Nanobody replacements against a DUF29 domain-containing protein

A single lysine supplies the only positive side chain in this binding site, among acidic residues, threonines and leucines spread over helices and loops. The target is a DUF29 domain-containing protein from Oscillatoriophycideae, possibly just one domain of it, and the binder is a nanobody. All structures and changes in binding here come from computer prediction, with nothing measured at the bench.

Target sequence: MGRSEKTAVKSLSLQITIHLLLYQFWTTERERNSNHWAAEMITFRVQLEDKLTTDLSKFLELELDNIYENARLIAEKKTGLKNLPIICPYSLTQILEKQWFPDTDNQ

Starting nanobody: QVQLQQSGGGLVQAGGSLRLSCAASGRTSSLLTMGWFRQAPGKEREFVGGIKLINNTTTYADSVRGRFTISRDDAKATVYLQMNSLKPEDTAVYYCATGLAVTPLELLTDESIWGQGTQVTVSS

In silico complex, binder last:
Amino acid sequence: MGRSEKTAVKSLSLQITIHLLLYQFWTTERERNSNHWAAEMITFRVQLEDKLTTDLSKFLELELDNIYENARLIAEKKTGLKNLPIICPYSLTQILEKQWFPDTDNQ
Amino acid sequence: QVQLQQSGGGLVQAGGSLRLSCAASGRTSSLLTMGWFRQAPGKEREFVGGIKLINNTTTYADSVRGRFTISRDDAKATVYLQMNSLKPEDTAVYYCATGLAVTPLELLTDESIWGQGTQVTVSS
């Protein structure tokens, strides 16, 4: 399994995870942007599904905490939010599932 | 740690129906496929059908296509195998499996988590 394949699936997973955090926690921007973020997540999920192999899924599972930590730092810089979860609140299944989006009924 | 609990099964006459259940419990995060397999006495474990959890795509072995249907209840982390038009040759221990394999068939040869097995007996 080549380094470029691992880099590609990590990059796609990172983008999805950033958008999950924006969708779930950036409540002041959600009303204007949630459809846009959802559409981008679906786009990244389609691309990731096309690349994913069983070996790459195992790689992503092992890397999930690292991917999340980077996504959290980027989302914090993008939004100014300071209290995003320190522990990844998403499973690999949730990251990859095309039509799954976090619950937003809390505001 | 993920655990699979199977239920259903039993004795039924040919032409009858049964529904098997496979419920996942424990740390169920990061599972990508679930599959059904069966093993008759003296035979190798064989693929029956499966589902990709990320898009709900189902796949079936030719011997059961049109007779067996897989469905999923996301709220209960449960996958079902509806078996219709049962034949004596469907007699076997049925197993469910899950894991990080991206296709259900790969669950047979990859590192997978297996249920305990459920006997299905079809009498003529």

Numbering runs sequentially along each chain, without an antibody scheme. At the start, that lysine, the target's Lys58, forms a salt bridge with the binder's Asp110 in CDR3. The same loop lies against target residues 52 to 54, while CDR1 and CDR2 reach the target's Glu49, Glu61, Leu92, Thr93 and Leu96. Replacements are always in the binder, and each design is built on and compared with the best so far, the incumbent.

The first design, with isoleucine in place of Leu53 in CDR2 and proline in place of Val102 in CDR3, is a far poorer predicted binder. No reliable pose emerges. Leu53 only grazes the target's Glu97, but Val102 packs against target Leu52, Thr53 and Thr54 and hydrogen bonds to Thr54 through its backbone. Proline has no amide hydrogen and restricts the backbone, which could disrupt this arrangement, though the two replacements cannot be separated here.

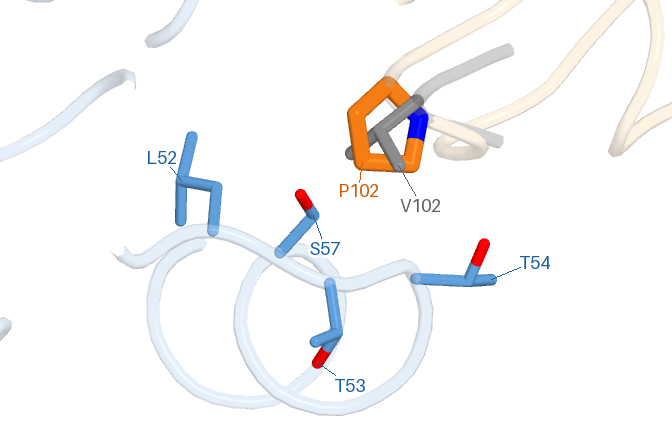
Proline in place of Val102 near target Leu52, Thr53, Thr54 and Ser57, with the old side chain gray, the new one orange and the target blue. In every panel, a dashed line is a polar contact in that particular model; the text counts only contacts that most of the models share.

Arginine in place of both Ser29 in CDR1 and Thr109 in CDR3 is predicted to be advantageous. Position 29 trades a faint touch on the target's Thr93 for one on Glu61, and 109 has no lasting contact before or after. Extra positive charge may suit an acidic site, but direct contacts don't explain the gain. This becomes the incumbent.

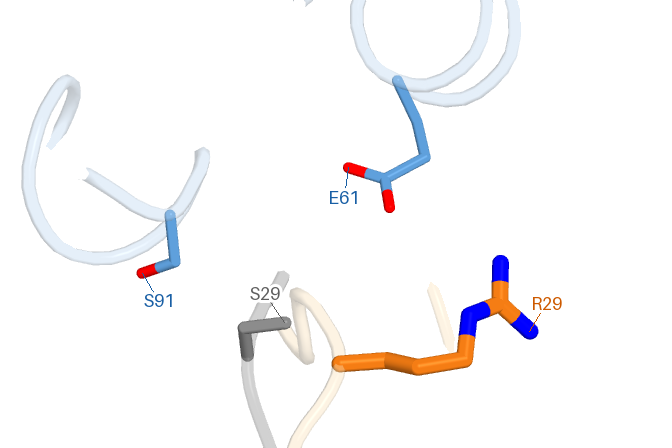
Arginine in place of Ser29, with target Glu61 and Ser91.

With lysine in place of Arg29 and glycine in place of Ser30, the nanobody is much less likely to bind, by the model. Its placement becomes uncertain. The incumbent's Ser30 hydrogen bonds to the target's Glu61 and to the backbone of Leu92, and also packs on that leucine. Lysine keeps the charge at 29, so a plausible cause is glycine removing the side chain at 30 and loosening CDR1.

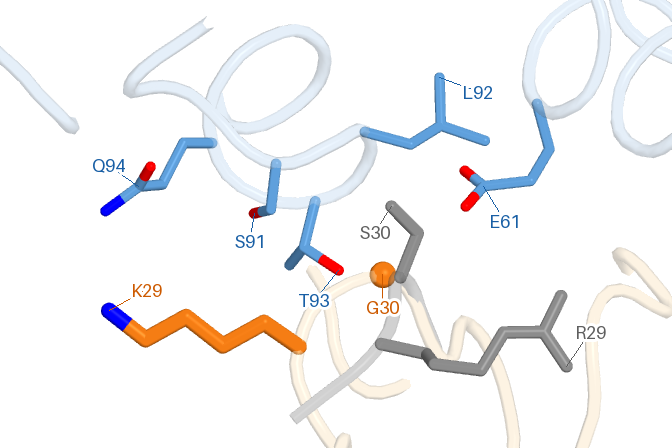
Glycine in place of Ser30 and lysine in place of Arg29, with target Glu61 and Ser91 to Gln94.

Phenylalanine in place of Ser30 and tyrosine in place of Leu31 are predicted to be tolerated, with no real change. Serine's contacts disappear, but the backbones of both new residues hydrogen bond to the target's Thr93, as Leu31's does. The binder's Leu32 gains packing on target Leu92 and Thr93, and its Ile54 on Glu97. These gains may offset the losses, and the incumbent stays.

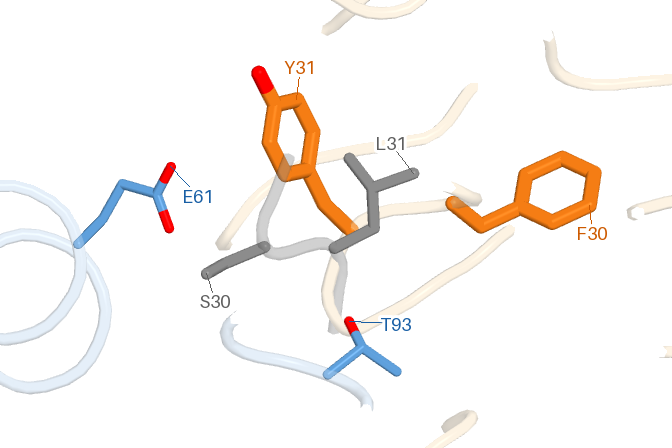
Phenylalanine in place of Ser30 and tyrosine in place of Leu31 near target Glu61 and Thr93, with the old binder laid onto the new pose.

Isoleucine in place of Val102 and glutamate in place of Asp110 make a poorer predicted binder. Each adds one carbon. Ile102 keeps valine's contacts, and Glu110 keeps the salt bridge to the target's Lys58 while adding packing on Thr54. Over in CDR1, however, the binder's Ser30 loses its hold on target Leu92. Extra bulk in CDR3 may shift the whole nanobody slightly.

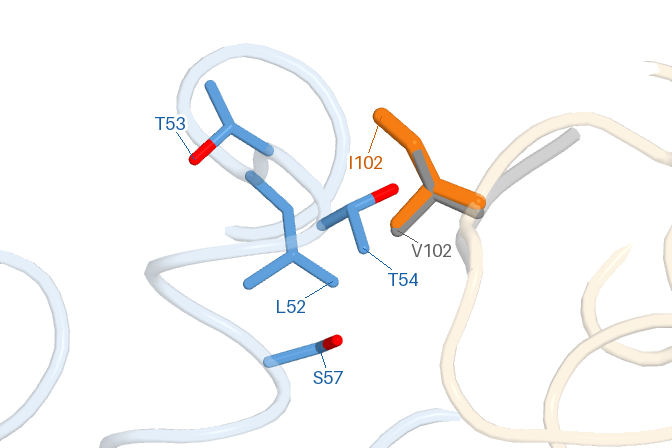
Isoleucine in place of Val102, with target Leu52, Thr53, Thr54 and Ser57.

Next come isoleucine in place of Leu31 and leucine in place of Ala101, a pair predicted to be severely damaging. The model finds no dependable docking. Leu31 contributes a backbone hydrogen bond to the target's Thr93, and Ala101 just brushes Thr54. Since Ala101 sits between two residues whose backbones bond to the target, a larger side chain might push them away, although the change at 31 could also contribute.

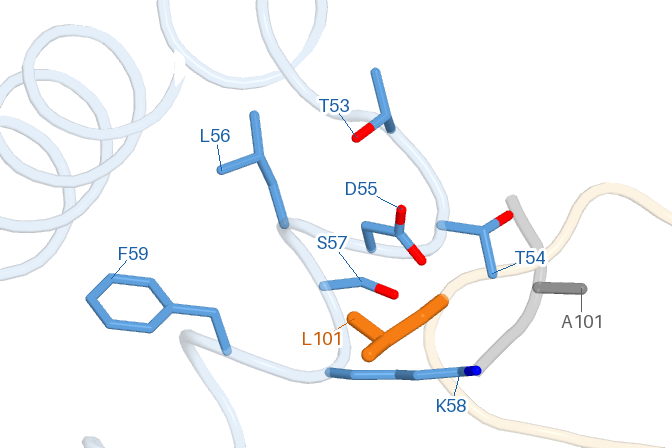
Leucine in place of Ala101, laid onto the incumbent's pose beside target Thr53 to Phe59.

Asparagine in place of Ser30 leaves the nanobody about as likely to bind, by the model. The amide preserves the hydrogen bonds to the target's Glu61 and Leu92 backbone and packs on both residues. The binder's Arg29 gains a bond to the backbone of target Tyr90, and Leu32 gains packing on target Leu92. The added contacts bring no clear benefit, so the incumbent is unchanged.

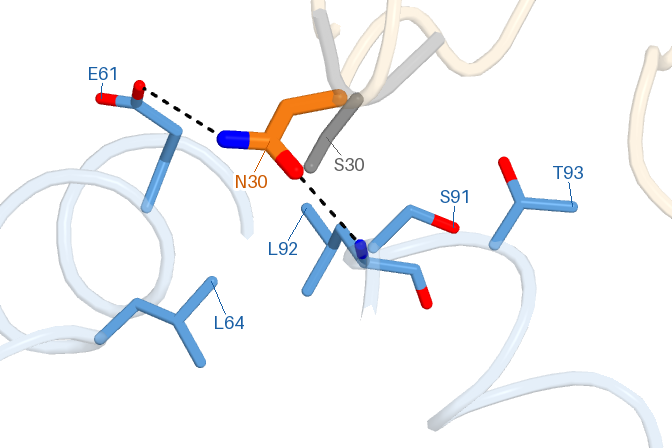
Asparagine in place of Ser30, with target Glu61, Leu64 and Ser91 to Thr93.

Asparagine in place of Ser30 returns alongside valine in place of Ile54, arginine in place of Leu105 and aspartate in place of Glu111, giving a better predicted binder. Asn30 packs as it did alone but no longer hydrogen bonds to the target's Glu61, and the gains at binder Arg29 and Leu32 recur. In CDR2, position 54 moves from target Glu49 and Leu96 to Thr93, Leu96 and Glu97. In CDR3, Asp111 forms a salt bridge with target Lys58 that the longer glutamate did not, Arg109 settles against target Thr54, and position 105 still has no stable contact. Asparagine alone was neutral, so the others probably matter, but none can be singled out. All four pass into the new incumbent.

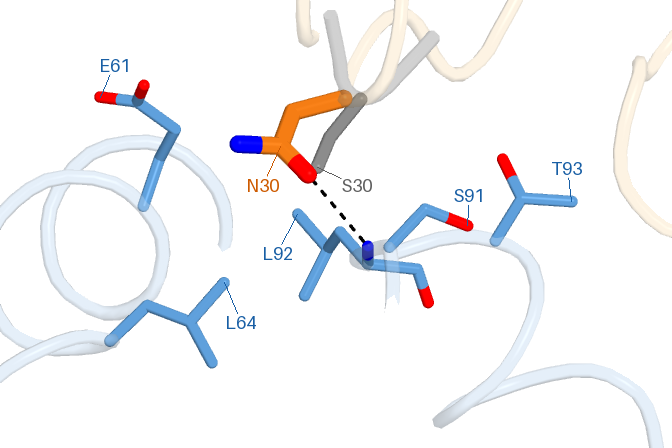
Asparagine in place of Ser30 in the combined design, with target Glu61, Leu64 and Ser91 to Thr93.

Threonine in place of Leu31 is predicted to be damaging. Leu31 by now only skims the target's Thr93, and threonine restores the backbone hydrogen bond. Yet in CDR3 the salt bridge to target Lys58 passes from Asp111 back to Asp110, and Arg109 leaves target Thr54. The local gain seems to cost a more favorable arrangement elsewhere.

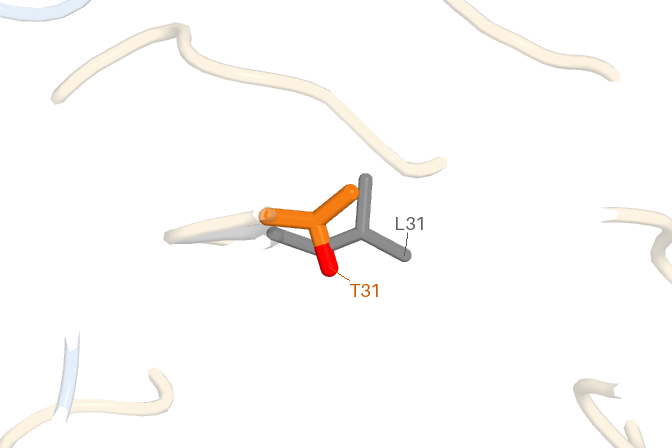
Threonine in place of Leu31, with no target residue near enough to draw.

A design with isoleucine in place of Leu32 and arginine in place of Leu100 is far less likely to bind, by the model. It has no trustworthy pose. The incumbent's Leu32 makes hydrophobic contact with the target's Leu92 and Leu96, while Leu100 lies along Lys58 and Glu61 and bonds through its backbone to Ser57. Arginine could be repelled by the lysine, and isoleucine's earlier branch could spoil the leucine packing.

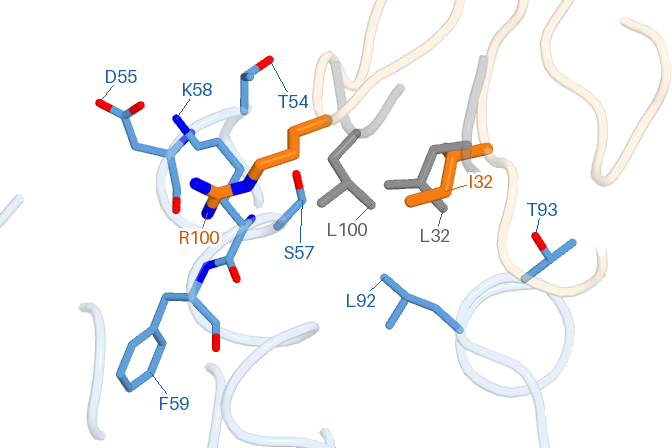
Arginine in place of Leu100 and isoleucine in place of Leu32, laid onto the incumbent's pose near target residues including Ser57, Lys58 and Leu92.

Phenylalanine in place of Arg29, serine in place of Leu32, leucine in place of Val54 and asparagine in place of Leu100 together give a much poorer predicted binder. The complex cannot be modelled with confidence. Arg29, which bonds to the target's Tyr90 backbone and packs on Ser91, is gone, and Val54's contact with target Leu96 may be altered. Turning both packing leucines polar is a likely cause, though it is not isolated.

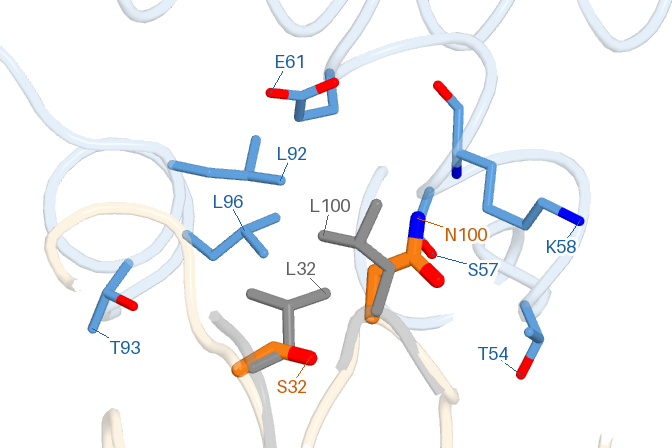
Asparagine in place of Leu100 and serine in place of Leu32, laid onto the incumbent's pose near target residues including Lys58, Glu61, Leu92 and Leu96.

On its own, isoleucine in place of Leu53 makes binding less likely, by the model. Only a marginal touch on the target's Thr93 is lost, which hardly explains the result. Branching next to the backbone may alter the shape of CDR2, and it may have contributed in the first design too.

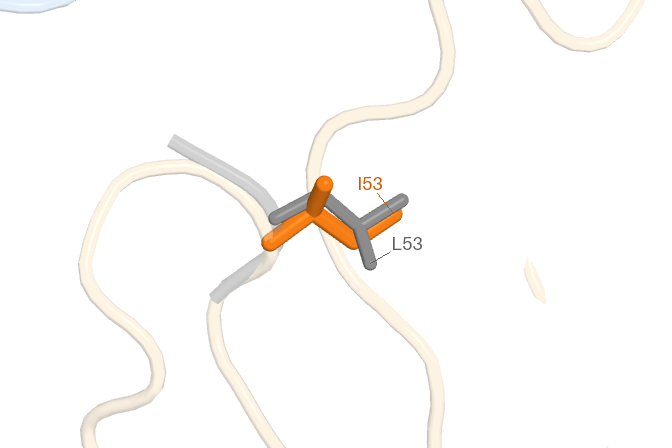
Isoleucine in place of Leu53, with no target residue within drawing range.

Isoleucine in place of Val102, now alone, yields an about equally good predicted binder and is not carried forward. It keeps the packing on the target's Leu52 and Thr53 and the backbone bond to Thr54, though it no longer packs on Thr54. That casts suspicion on Glu110 in the earlier pairing, with the caveat that the incumbent has since changed.

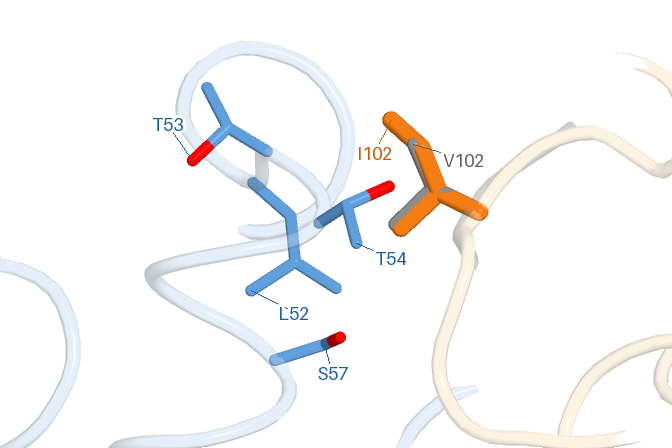
Isoleucine in place of Val102 as a single replacement, with target Leu52, Thr53, Thr54 and Ser57.

Putting isoleucine in place of Arg29, methionine in place of Asn30, glycine in place of Leu32 and tyrosine in place of Ala101 is predicted to be highly damaging. No convincing pose remains. Three CDR1 residues that contact the target's Tyr90, Ser91, Leu92 and Leu96 change at once, and a large ring replaces the small alanine beside target Thr54. Lost packing and crowding are both reasonable explanations.

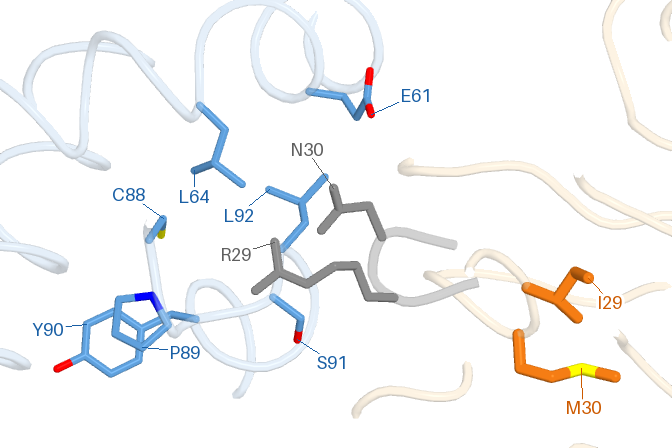
Isoleucine in place of Arg29 and methionine in place of Asn30, laid onto the incumbent's pose near target Glu61, Leu64 and Cys88 to Leu92.

The design with glutamine in place of both Arg29 and Asp111, threonine in place of Ala101 and serine in place of Glu106 is a far poorer predicted binder. Its position on the target is unresolved. Neutral glutamine cannot keep the salt bridge to the target's Lys58, and serine may be too short for Glu106's hydrogen bond to target Thr54. The change at 29 and added bulk at 101 could also share the blame.

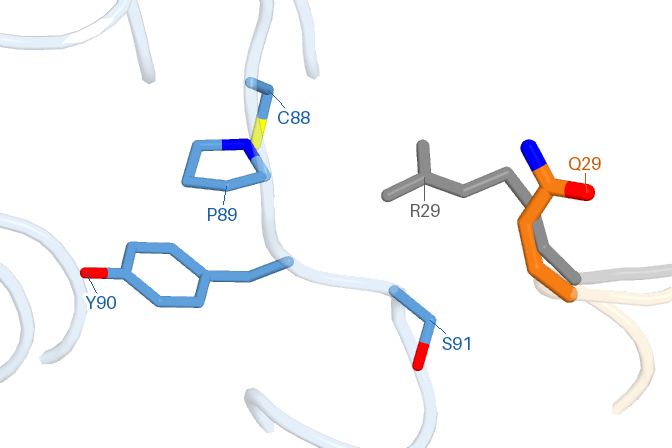
Glutamine in place of Arg29, laid onto the incumbent's pose beside target Cys88 to Ser91.

Glycine in place of Asn55 in CDR2 makes the nanobody more likely to bind, by the model. Asn55, which originally hydrogen bonded to the target's Glu49, has no persistent contact in the incumbent, whereas glycine bonds through its backbone to target Glu97. Dropping the side chain presumably lets the loop bend or approach more closely. This design takes over as the incumbent.

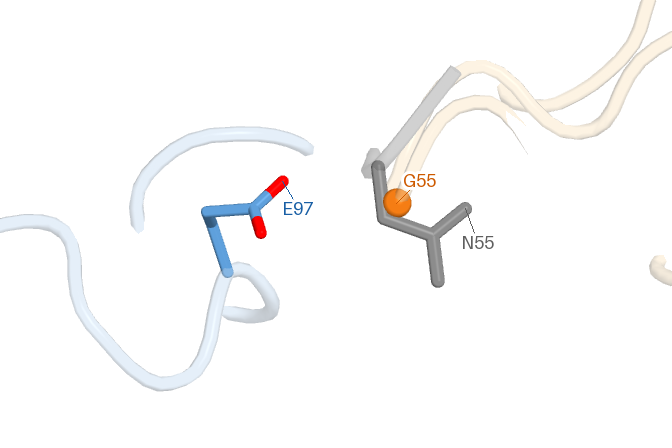
Glycine in place of Asn55, with target Glu97.

Glutamate in place of Arg29 with tyrosine in place of Leu53 is predicted to be damaging. Glutamate still packs on the target's Ser91 but has no side-chain donor for the Tyr90 backbone, and it brings negative charge to an acidic site. Tyrosine, like the leucine, makes only glancing contact, and the binder's Arg109 loses its packing on target Thr54. Either replacement could be responsible.

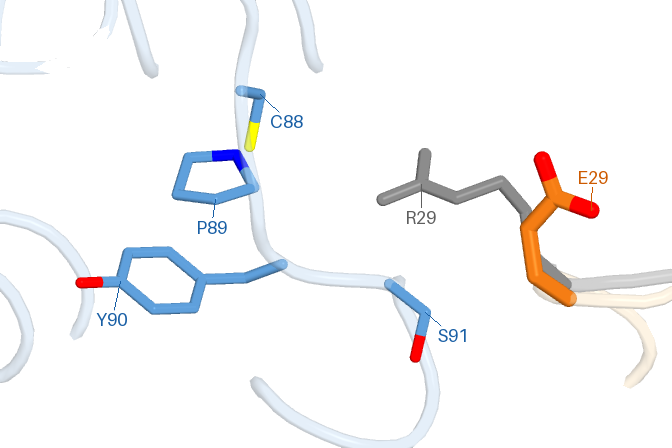
Glutamate in place of Arg29, with target Cys88 to Ser91.

Tyrosine in place of Val54 is predicted to be tolerated, without a clear gain. The ring packs on the same target residues as valine, Thr93, Leu96 and Glu97, suggesting there is room here but little reward for filling it. Valine stays.

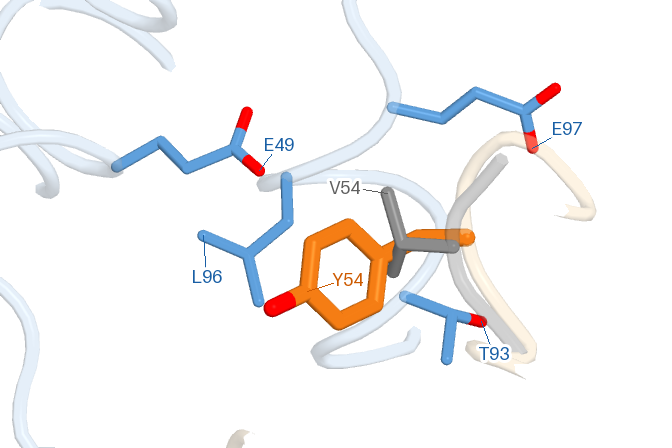
Tyrosine in place of Val54, with target Glu49, Thr93, Leu96 and Glu97.

The best design overall is the one that introduced Gly55, which also carries Arg29, Asn30, Val54, Arg105, Arg109 and Asp111. It is a far better predicted binder than the start, with a confidently modelled interface.

Final nanobody: QVQLQQSGGGLVQAGGSLRLSCAASGRTRNLLTMGWFRQAPGKEREFVGGIKLVGNTTTYADSVRGRFTISRDDAKATVYLQMNSLKPEDTAVYYCATGLAVTPRELLRDDSIWGQGTQVTVSS

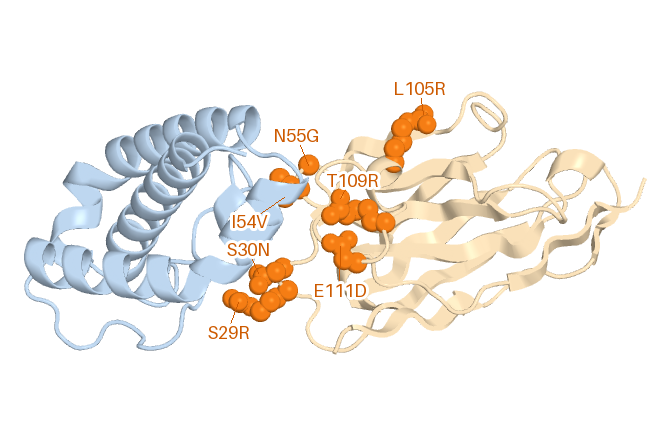
The whole final complex, with the target pale blue, the binder pale orange and side chains that differ from the start as orange spheres.

For this target, the predictions favor hydrophobic side chains at binder positions 32, 100 and 102: leucine against the target's Leu92 and Leu96, leucine along its Lys58 and Glu61, and valine or isoleucine against its Leu52 and Thr53. Around these, the preferred design has Arg29 donating to the target's Tyr90 backbone, Glu106 bonding to its Thr54 and Asp111 pairing with its Lys58. Binder position 30 accepts serine or asparagine, 54 accepts valine or tyrosine, and 55 favors glycine, whose backbone reaches target Glu97.

The predictions disfavor threonine at binder position 31 and isoleucine at 53, each tried alone. With less certainty, since they came in combinations, they also argue against enlarging Ala101, replacing Leu32 or Leu100, putting glycine at 30 or proline at 102, reversing the charge at 29 and removing the acid at 111.